The target was a DUF1896 domain-containing protein from Bacteroidales.

Target sequence: MIMTDYNVTREEELSFYFLYLKNYLASYQFVGITDTFIKARAELAEETYENARRNGAEVDEAHEMSMAALLDGFRYSDYEIIMDVLEEEFADEVSKELRPFMATHLQSLGIVEDVFEGYDVQENTFISSGKYDDLRCELTGVISIIFSEYGL

Starting minibinder sequence: NKEKEEKKEKFSEFQKQFLELLIKLYKYKKNKSDDDDDDDDDEEELEELIEELRELDEEFQEFVEENEFDSKMFGLKFSIKNVIKRAKKLR

All structures and binding effects described here came from computation rather than measurement.

The first mutant, p.Leu19Ile + p.Gly75Met, was predicted to be a far worse binder than the starting design. Binder Leu19, in helix 1, had packed against target Ile145 and Glu149, while Gly75, in helix 3, had only grazed target Cys137 and Gly141. The mutant could not be placed reliably on the target, and either the altered branching or the long methionine could have been responsible.

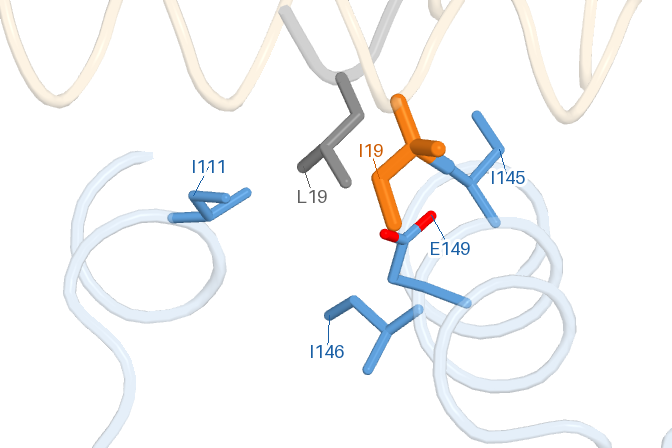
The p.Leu19Ile change near target Ile145 and Glu149, with the old side chain gray, the new one orange and target residues blue. Only one of the repeated predictions is pictured each time, with dashes for its possible hydrogen bonds; the discussion ignores those that don't recur across predictions.

Following p.Leu76Tyr, the modelled complex showed severely impaired binding. Leu76, in binder helix 3, had rested on target Ile145, a natural hydrophobic pairing. No convincing pose emerged with tyrosine, whose larger, polar-tipped ring may have fitted this spot poorly.

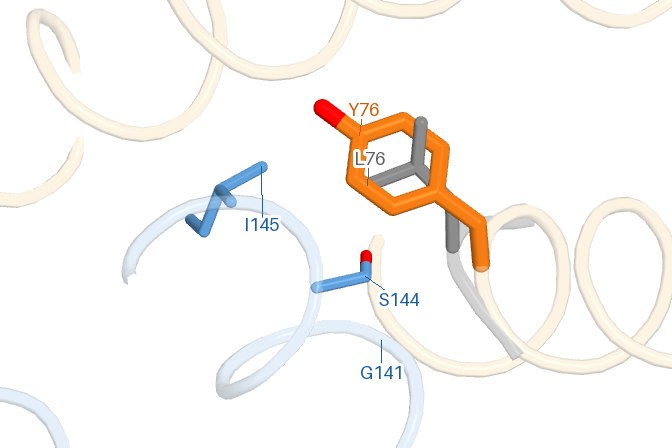
The p.Leu76Tyr mutant laid onto the earlier pose, beside target Gly141, Ser144 and Ile145.

Judged against the incumbent, still the starting design, p.Gly75Arg had a far looser predicted hold. Where the binder's glycine had scarcely met target Cys137 and Gly141, a long, charged side chain was perhaps hard to accommodate, and the binding arrangement became uncertain.

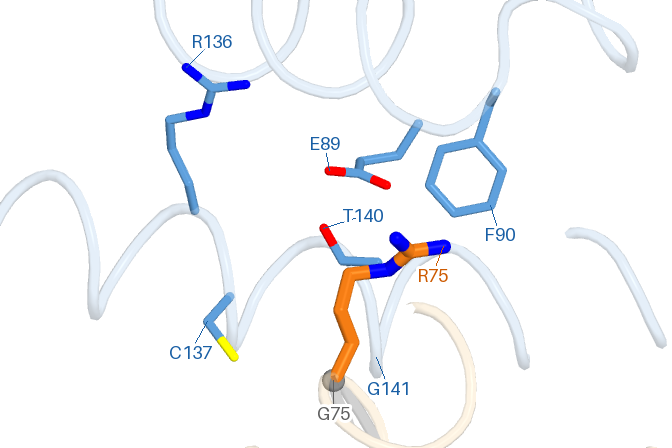
The p.Gly75Arg mutant laid onto the earlier pose, near target Cys137, Thr140 and Gly141.

With p.Lys29Gln + p.Ser79Glu swapped in, the binder ended up much weaker in the prediction, with no dependable pose. Lys29, in helix 1, had formed salt bridges with target Asp114 and Glu117, which neutral glutamine could not replace. Ser79, in helix 3, had hydrogen-bonded to the backbone of target Glu138, where an added negative charge might be repelled. This mutant could not separate the two effects.

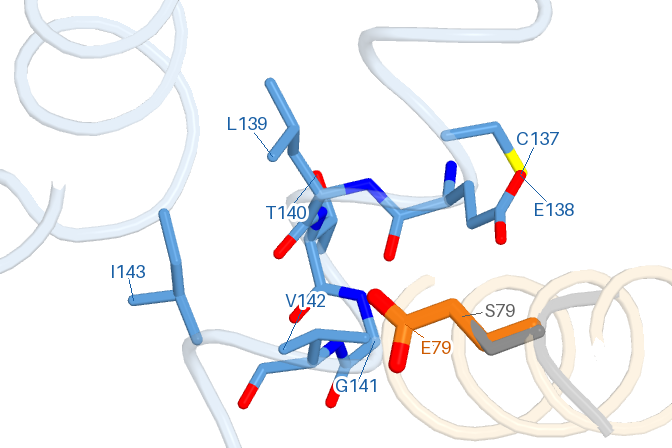
The p.Ser79Glu change laid onto the earlier pose, near target Glu138, Gly141 and Val142.

The p.Arg86Tyr mutant was probably a far worse binder. Arg86, in binder helix 3, had made a salt bridge with target Glu138. Tyrosine gave no settled complex, suggesting that the positive charge mattered.

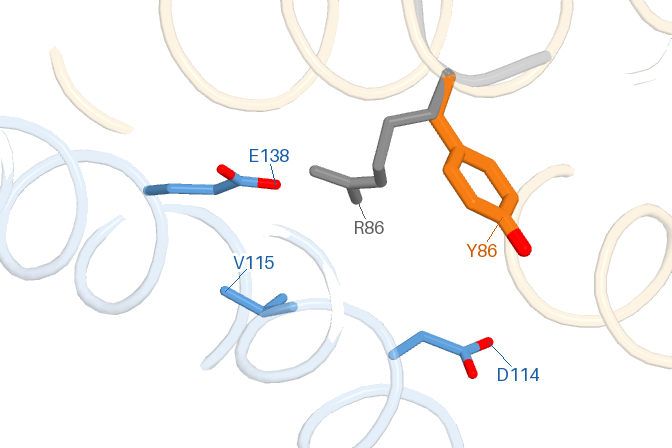
The p.Arg86Tyr mutant laid onto the earlier pose, with target Asp114, Val115 and Glu138.

Following p.Leu76Arg, computed binding was greatly impaired. The binder's leucine had covered target Ile145, and arginine, like tyrosine, left the pose unresolved. Together they suggested a preference for a compact, nonpolar side chain here.

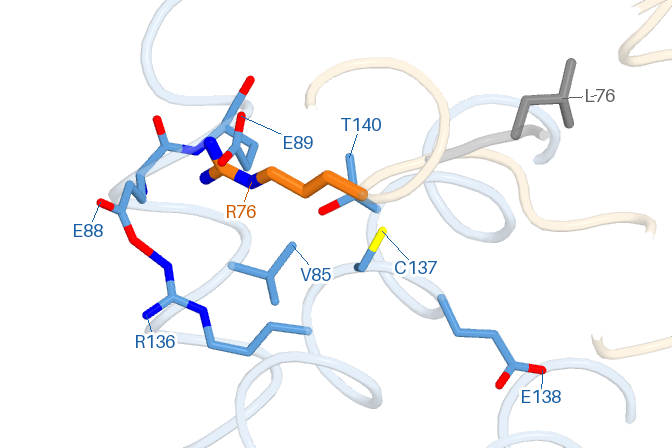
The p.Leu76Arg mutant laid onto the earlier pose, with target Glu88, Glu89 and Cys137 among the residues drawn.

Against the incumbent, the predicted grip of p.Phe78Leu was much looser. Phe78, in binder helix 3, had lain across target Asp134, Cys137 and Glu138. Leucine kept the hydrophobic character but yielded no trustworthy pose, so the broad, flat ring was probably important.

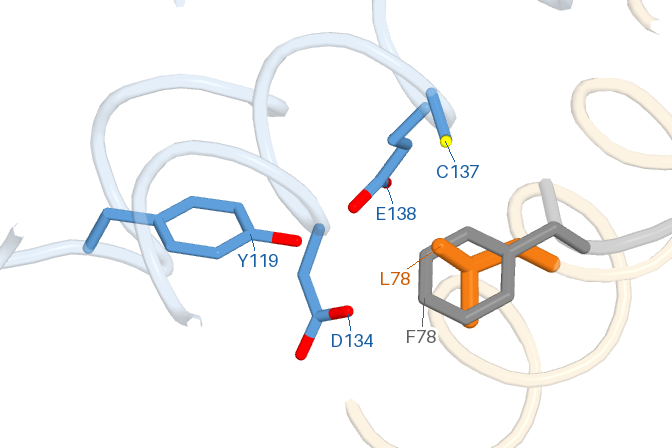
The p.Phe78Leu change near target Asp134, Cys137 and Glu138.

Swapping in p.Lys72Arg produced a far stronger predicted binder. Lys72, in helix 3, had packed against target Phe90 and formed a salt bridge with Glu93. Arginine kept both interactions, reached target Ser144 and hydrogen-bonded to the backbone of Glu89. Its guanidinium group can donate hydrogen bonds in several directions, which plausibly suited this acidic patch. The mutant became the incumbent.

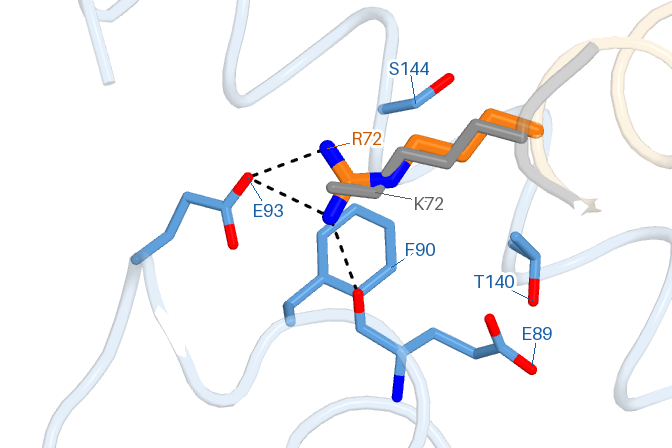
The p.Lys72Arg change among target Glu89, Phe90, Glu93 and Ser144.

The p.Arg72Trp + p.Phe78Tyr mutant was expected to bind far worse than the new incumbent. Tryptophan removed the binder's charged partner for target Glu93, while tyrosine added a hydroxyl to the ring that had covered target Asp134, Cys137 and Glu138. No reliable complex was obtained, and neither change could be singled out.

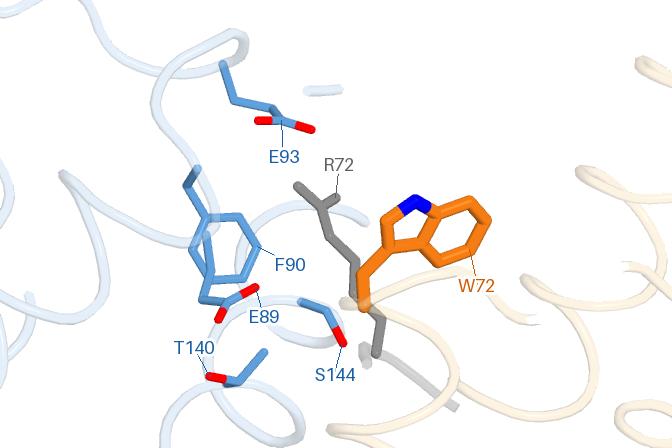
The p.Arg72Trp change near target Glu89, Phe90 and Glu93.

Following p.Tyr26His + p.Gly75His, the complex showed improved predicted binding. In binder helix 1, Tyr26 had only brushed target Gly110 and Asp114, whereas histidine packed against both and hydrogen-bonded to Asp114. In helix 3, His75 settled against target Cys137 and Thr140, giving real contact where glycine had offered almost none. Position 75 therefore had room for a side chain, and a compact ring perhaps fitted where arginine had not.

Elsewhere, binder Leu22 gained packing with target Ile111, and binder Lys29 with target Asp114. Binder Gln15 traded its hydrogen bond to target Ser144 for one to Ser148, and binder Ser71 lost its bond to target Glu89. Neither histidine could be credited alone, and both joined Arg72 in the incumbent.

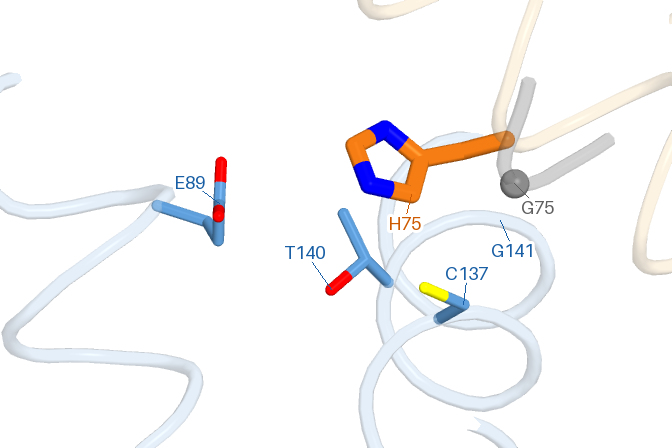
The p.Gly75His change beside target Cys137, Thr140 and Gly141.

Judged against this incumbent, the modelled hold of p.Ser71Lys was neither firmer nor looser. Ser71, in binder helix 3, now had no steady partner. Lysine formed a salt bridge with target Glu89, and binder Phe74 gained contact with target Cys137. The added contacts brought no evident benefit, and the change was not kept.

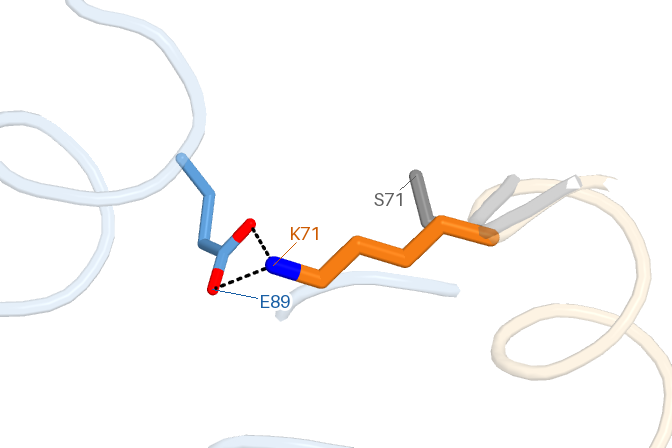
The p.Ser71Lys change near target Glu89.

With p.Ser79Glu alone, the binder ended up far weaker by prediction. Serine had packed against target Glu138 and bonded to its backbone, but glutamate left no credible pose. It was thus damaging even with binder Lys29 intact, probably through its length or its repulsion from target Glu138.

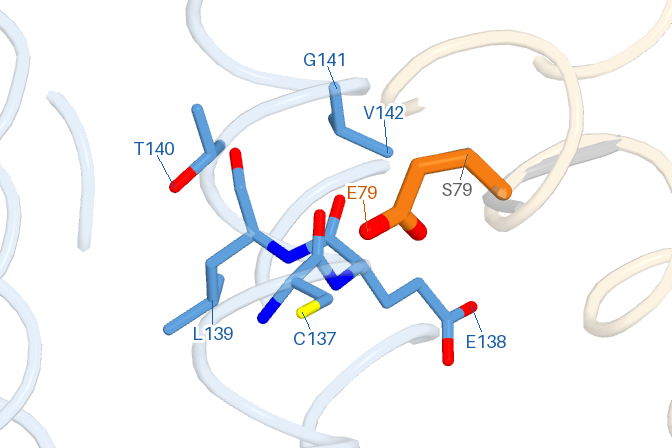
The p.Ser79Glu mutant laid onto the earlier pose, beside target Glu138, Gly141 and Val142.

The p.Lys29Tyr mutant was likely a much poorer binder. The binder's lysine had packed on target Asp114 and paired with the charges of Asp114 and Glu117. With tyrosine the placement was uncertain, consistent with this acidic pair needing a positive partner.

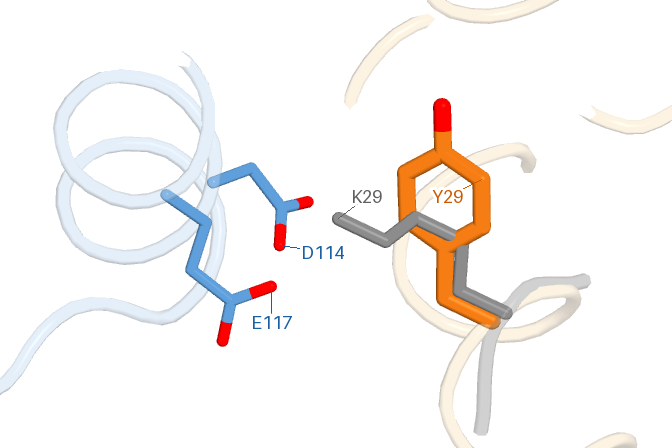
The p.Lys29Tyr change near target Asp114 and Glu117.

Following p.Arg72Lys + p.Asn82Arg, predicted binding was essentially unchanged. Lysine at binder position 72 lost the steady contacts with target Glu89, Phe90 and Glu93. At position 82 in helix 3, asparagine had simply packed on target Glu138, while arginine added a salt bridge to it and packed and hydrogen-bonded with target Tyr119. Binder Gln15 also bonded to target Ser144, and binder Leu22 met target Ile145. Gains may have offset losses, and the incumbent stayed.

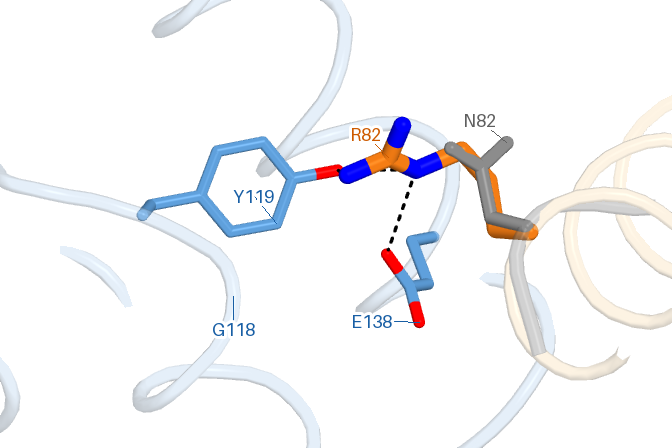
The p.Asn82Arg change near target Tyr119 and Glu138.

Relative to the incumbent, p.Asp38Pro + p.Phe78Val had a looser computed hold. Binder position 38, in a loop, made no lasting target contact with either residue. Val78 touched only target Cys137, giving up the ring's contacts with Asp134 and Glu138. That loss was the likelier cause, in keeping with the leucine mutant, although an effect of proline on the fold could not be excluded.

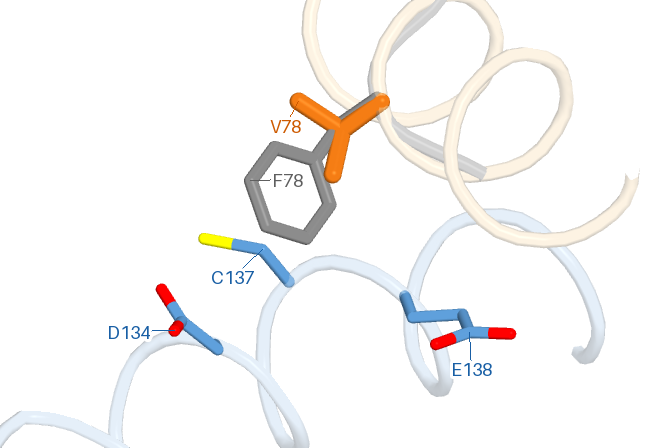
The p.Phe78Val change near target Asp134, Cys137 and Glu138.

Swapping in p.Ser79Val + p.Asn82Arg left predicted binding much like the incumbent's. Binder Val79 gave up serine's hydrogen bond to the target backbone but packed against target Glu138, Gly141 and Val142. Binder Arg82 hydrogen-bonded to target Tyr119 and formed salt bridges with Asp134 and Glu138. A small, uncharged residue thus seemed tolerable at 79, at least alongside Arg82, but neither change was carried forward.

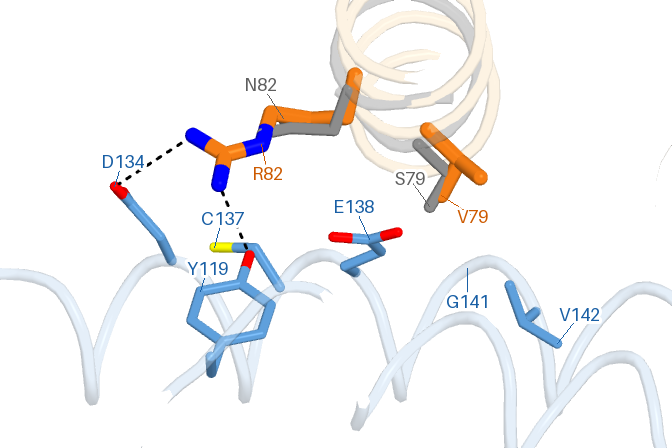
The p.Ser79Val + p.Asn82Arg changes near target Tyr119, Asp134, Glu138 and Val142.

The p.Gln15Ile mutant was probably a worse binder. Gln15, in binder helix 1, had packed on target Ile145 and hydrogen-bonded to Ser148. Isoleucine touched both but could not form the bond, which may explain the decline. Binder Phe74 also gained packing with target Cys137, while binder Ser79 lost its packing with target Glu138.

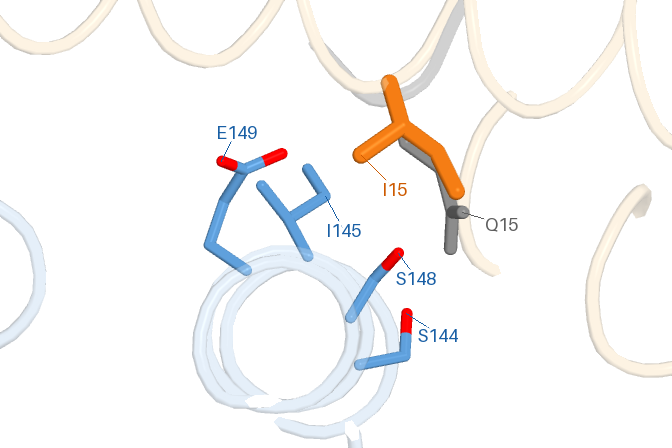
The p.Gln15Ile change beside target Ile145 and Ser148.

The best design overall was p.Tyr26His + p.Lys72Arg + p.Gly75His, which had a confidently modelled interface and was predicted to bind far better than the starting design.

Final sequence: NKEKEEKKEKFSEFQKQFLELLIKLHKYKKNKSDDDDDDDDDEEELEELIEELRELDEEFQEFVEENEFDSRMFHLKFSIKNVIKRAKKLR

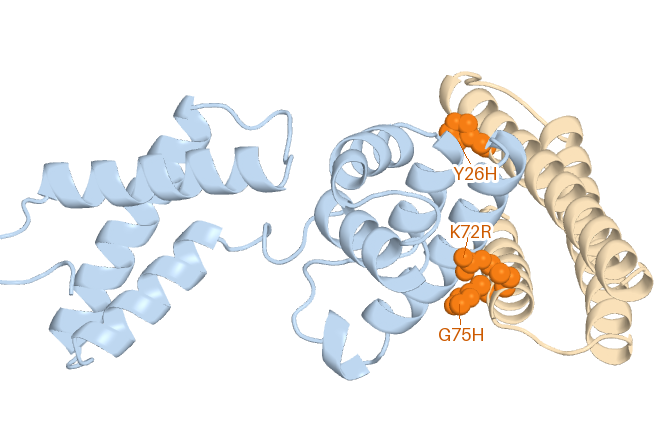
The final complex, with the target pale blue, the binder pale orange and the side chains at positions 26, 72 and 75 as orange spheres.

The predictions favored a binder that used helices 1 and 3 to combine close packing with positive charges facing the target's acidic residues. Binder Lys29 served target Asp114 and Glu117, Arg72 served the Glu89, Phe90 and Glu93 patch, and Arg86 served Glu138. Binder Phe18 and Leu19 covered target Ile145, and Leu22 met Ile111. Leucine was preferred at 76, although it was not among the final design's steady contacts.

The models also favored a hydrogen-bonding glutamine at binder position 15, a phenylalanine ring at 78, a small uncharged residue at 79, and histidines at 26 and 75, tested only as a pair. They disfavored replacing the key positive charges with aromatic rings, shrinking Phe78, and introducing arginine at 75, tyrosine or arginine at 76, or glutamate at 79. Mutants with extra salt bridges from 71 or 82 brought no net predicted gain, so added contacts alone did not make a better design.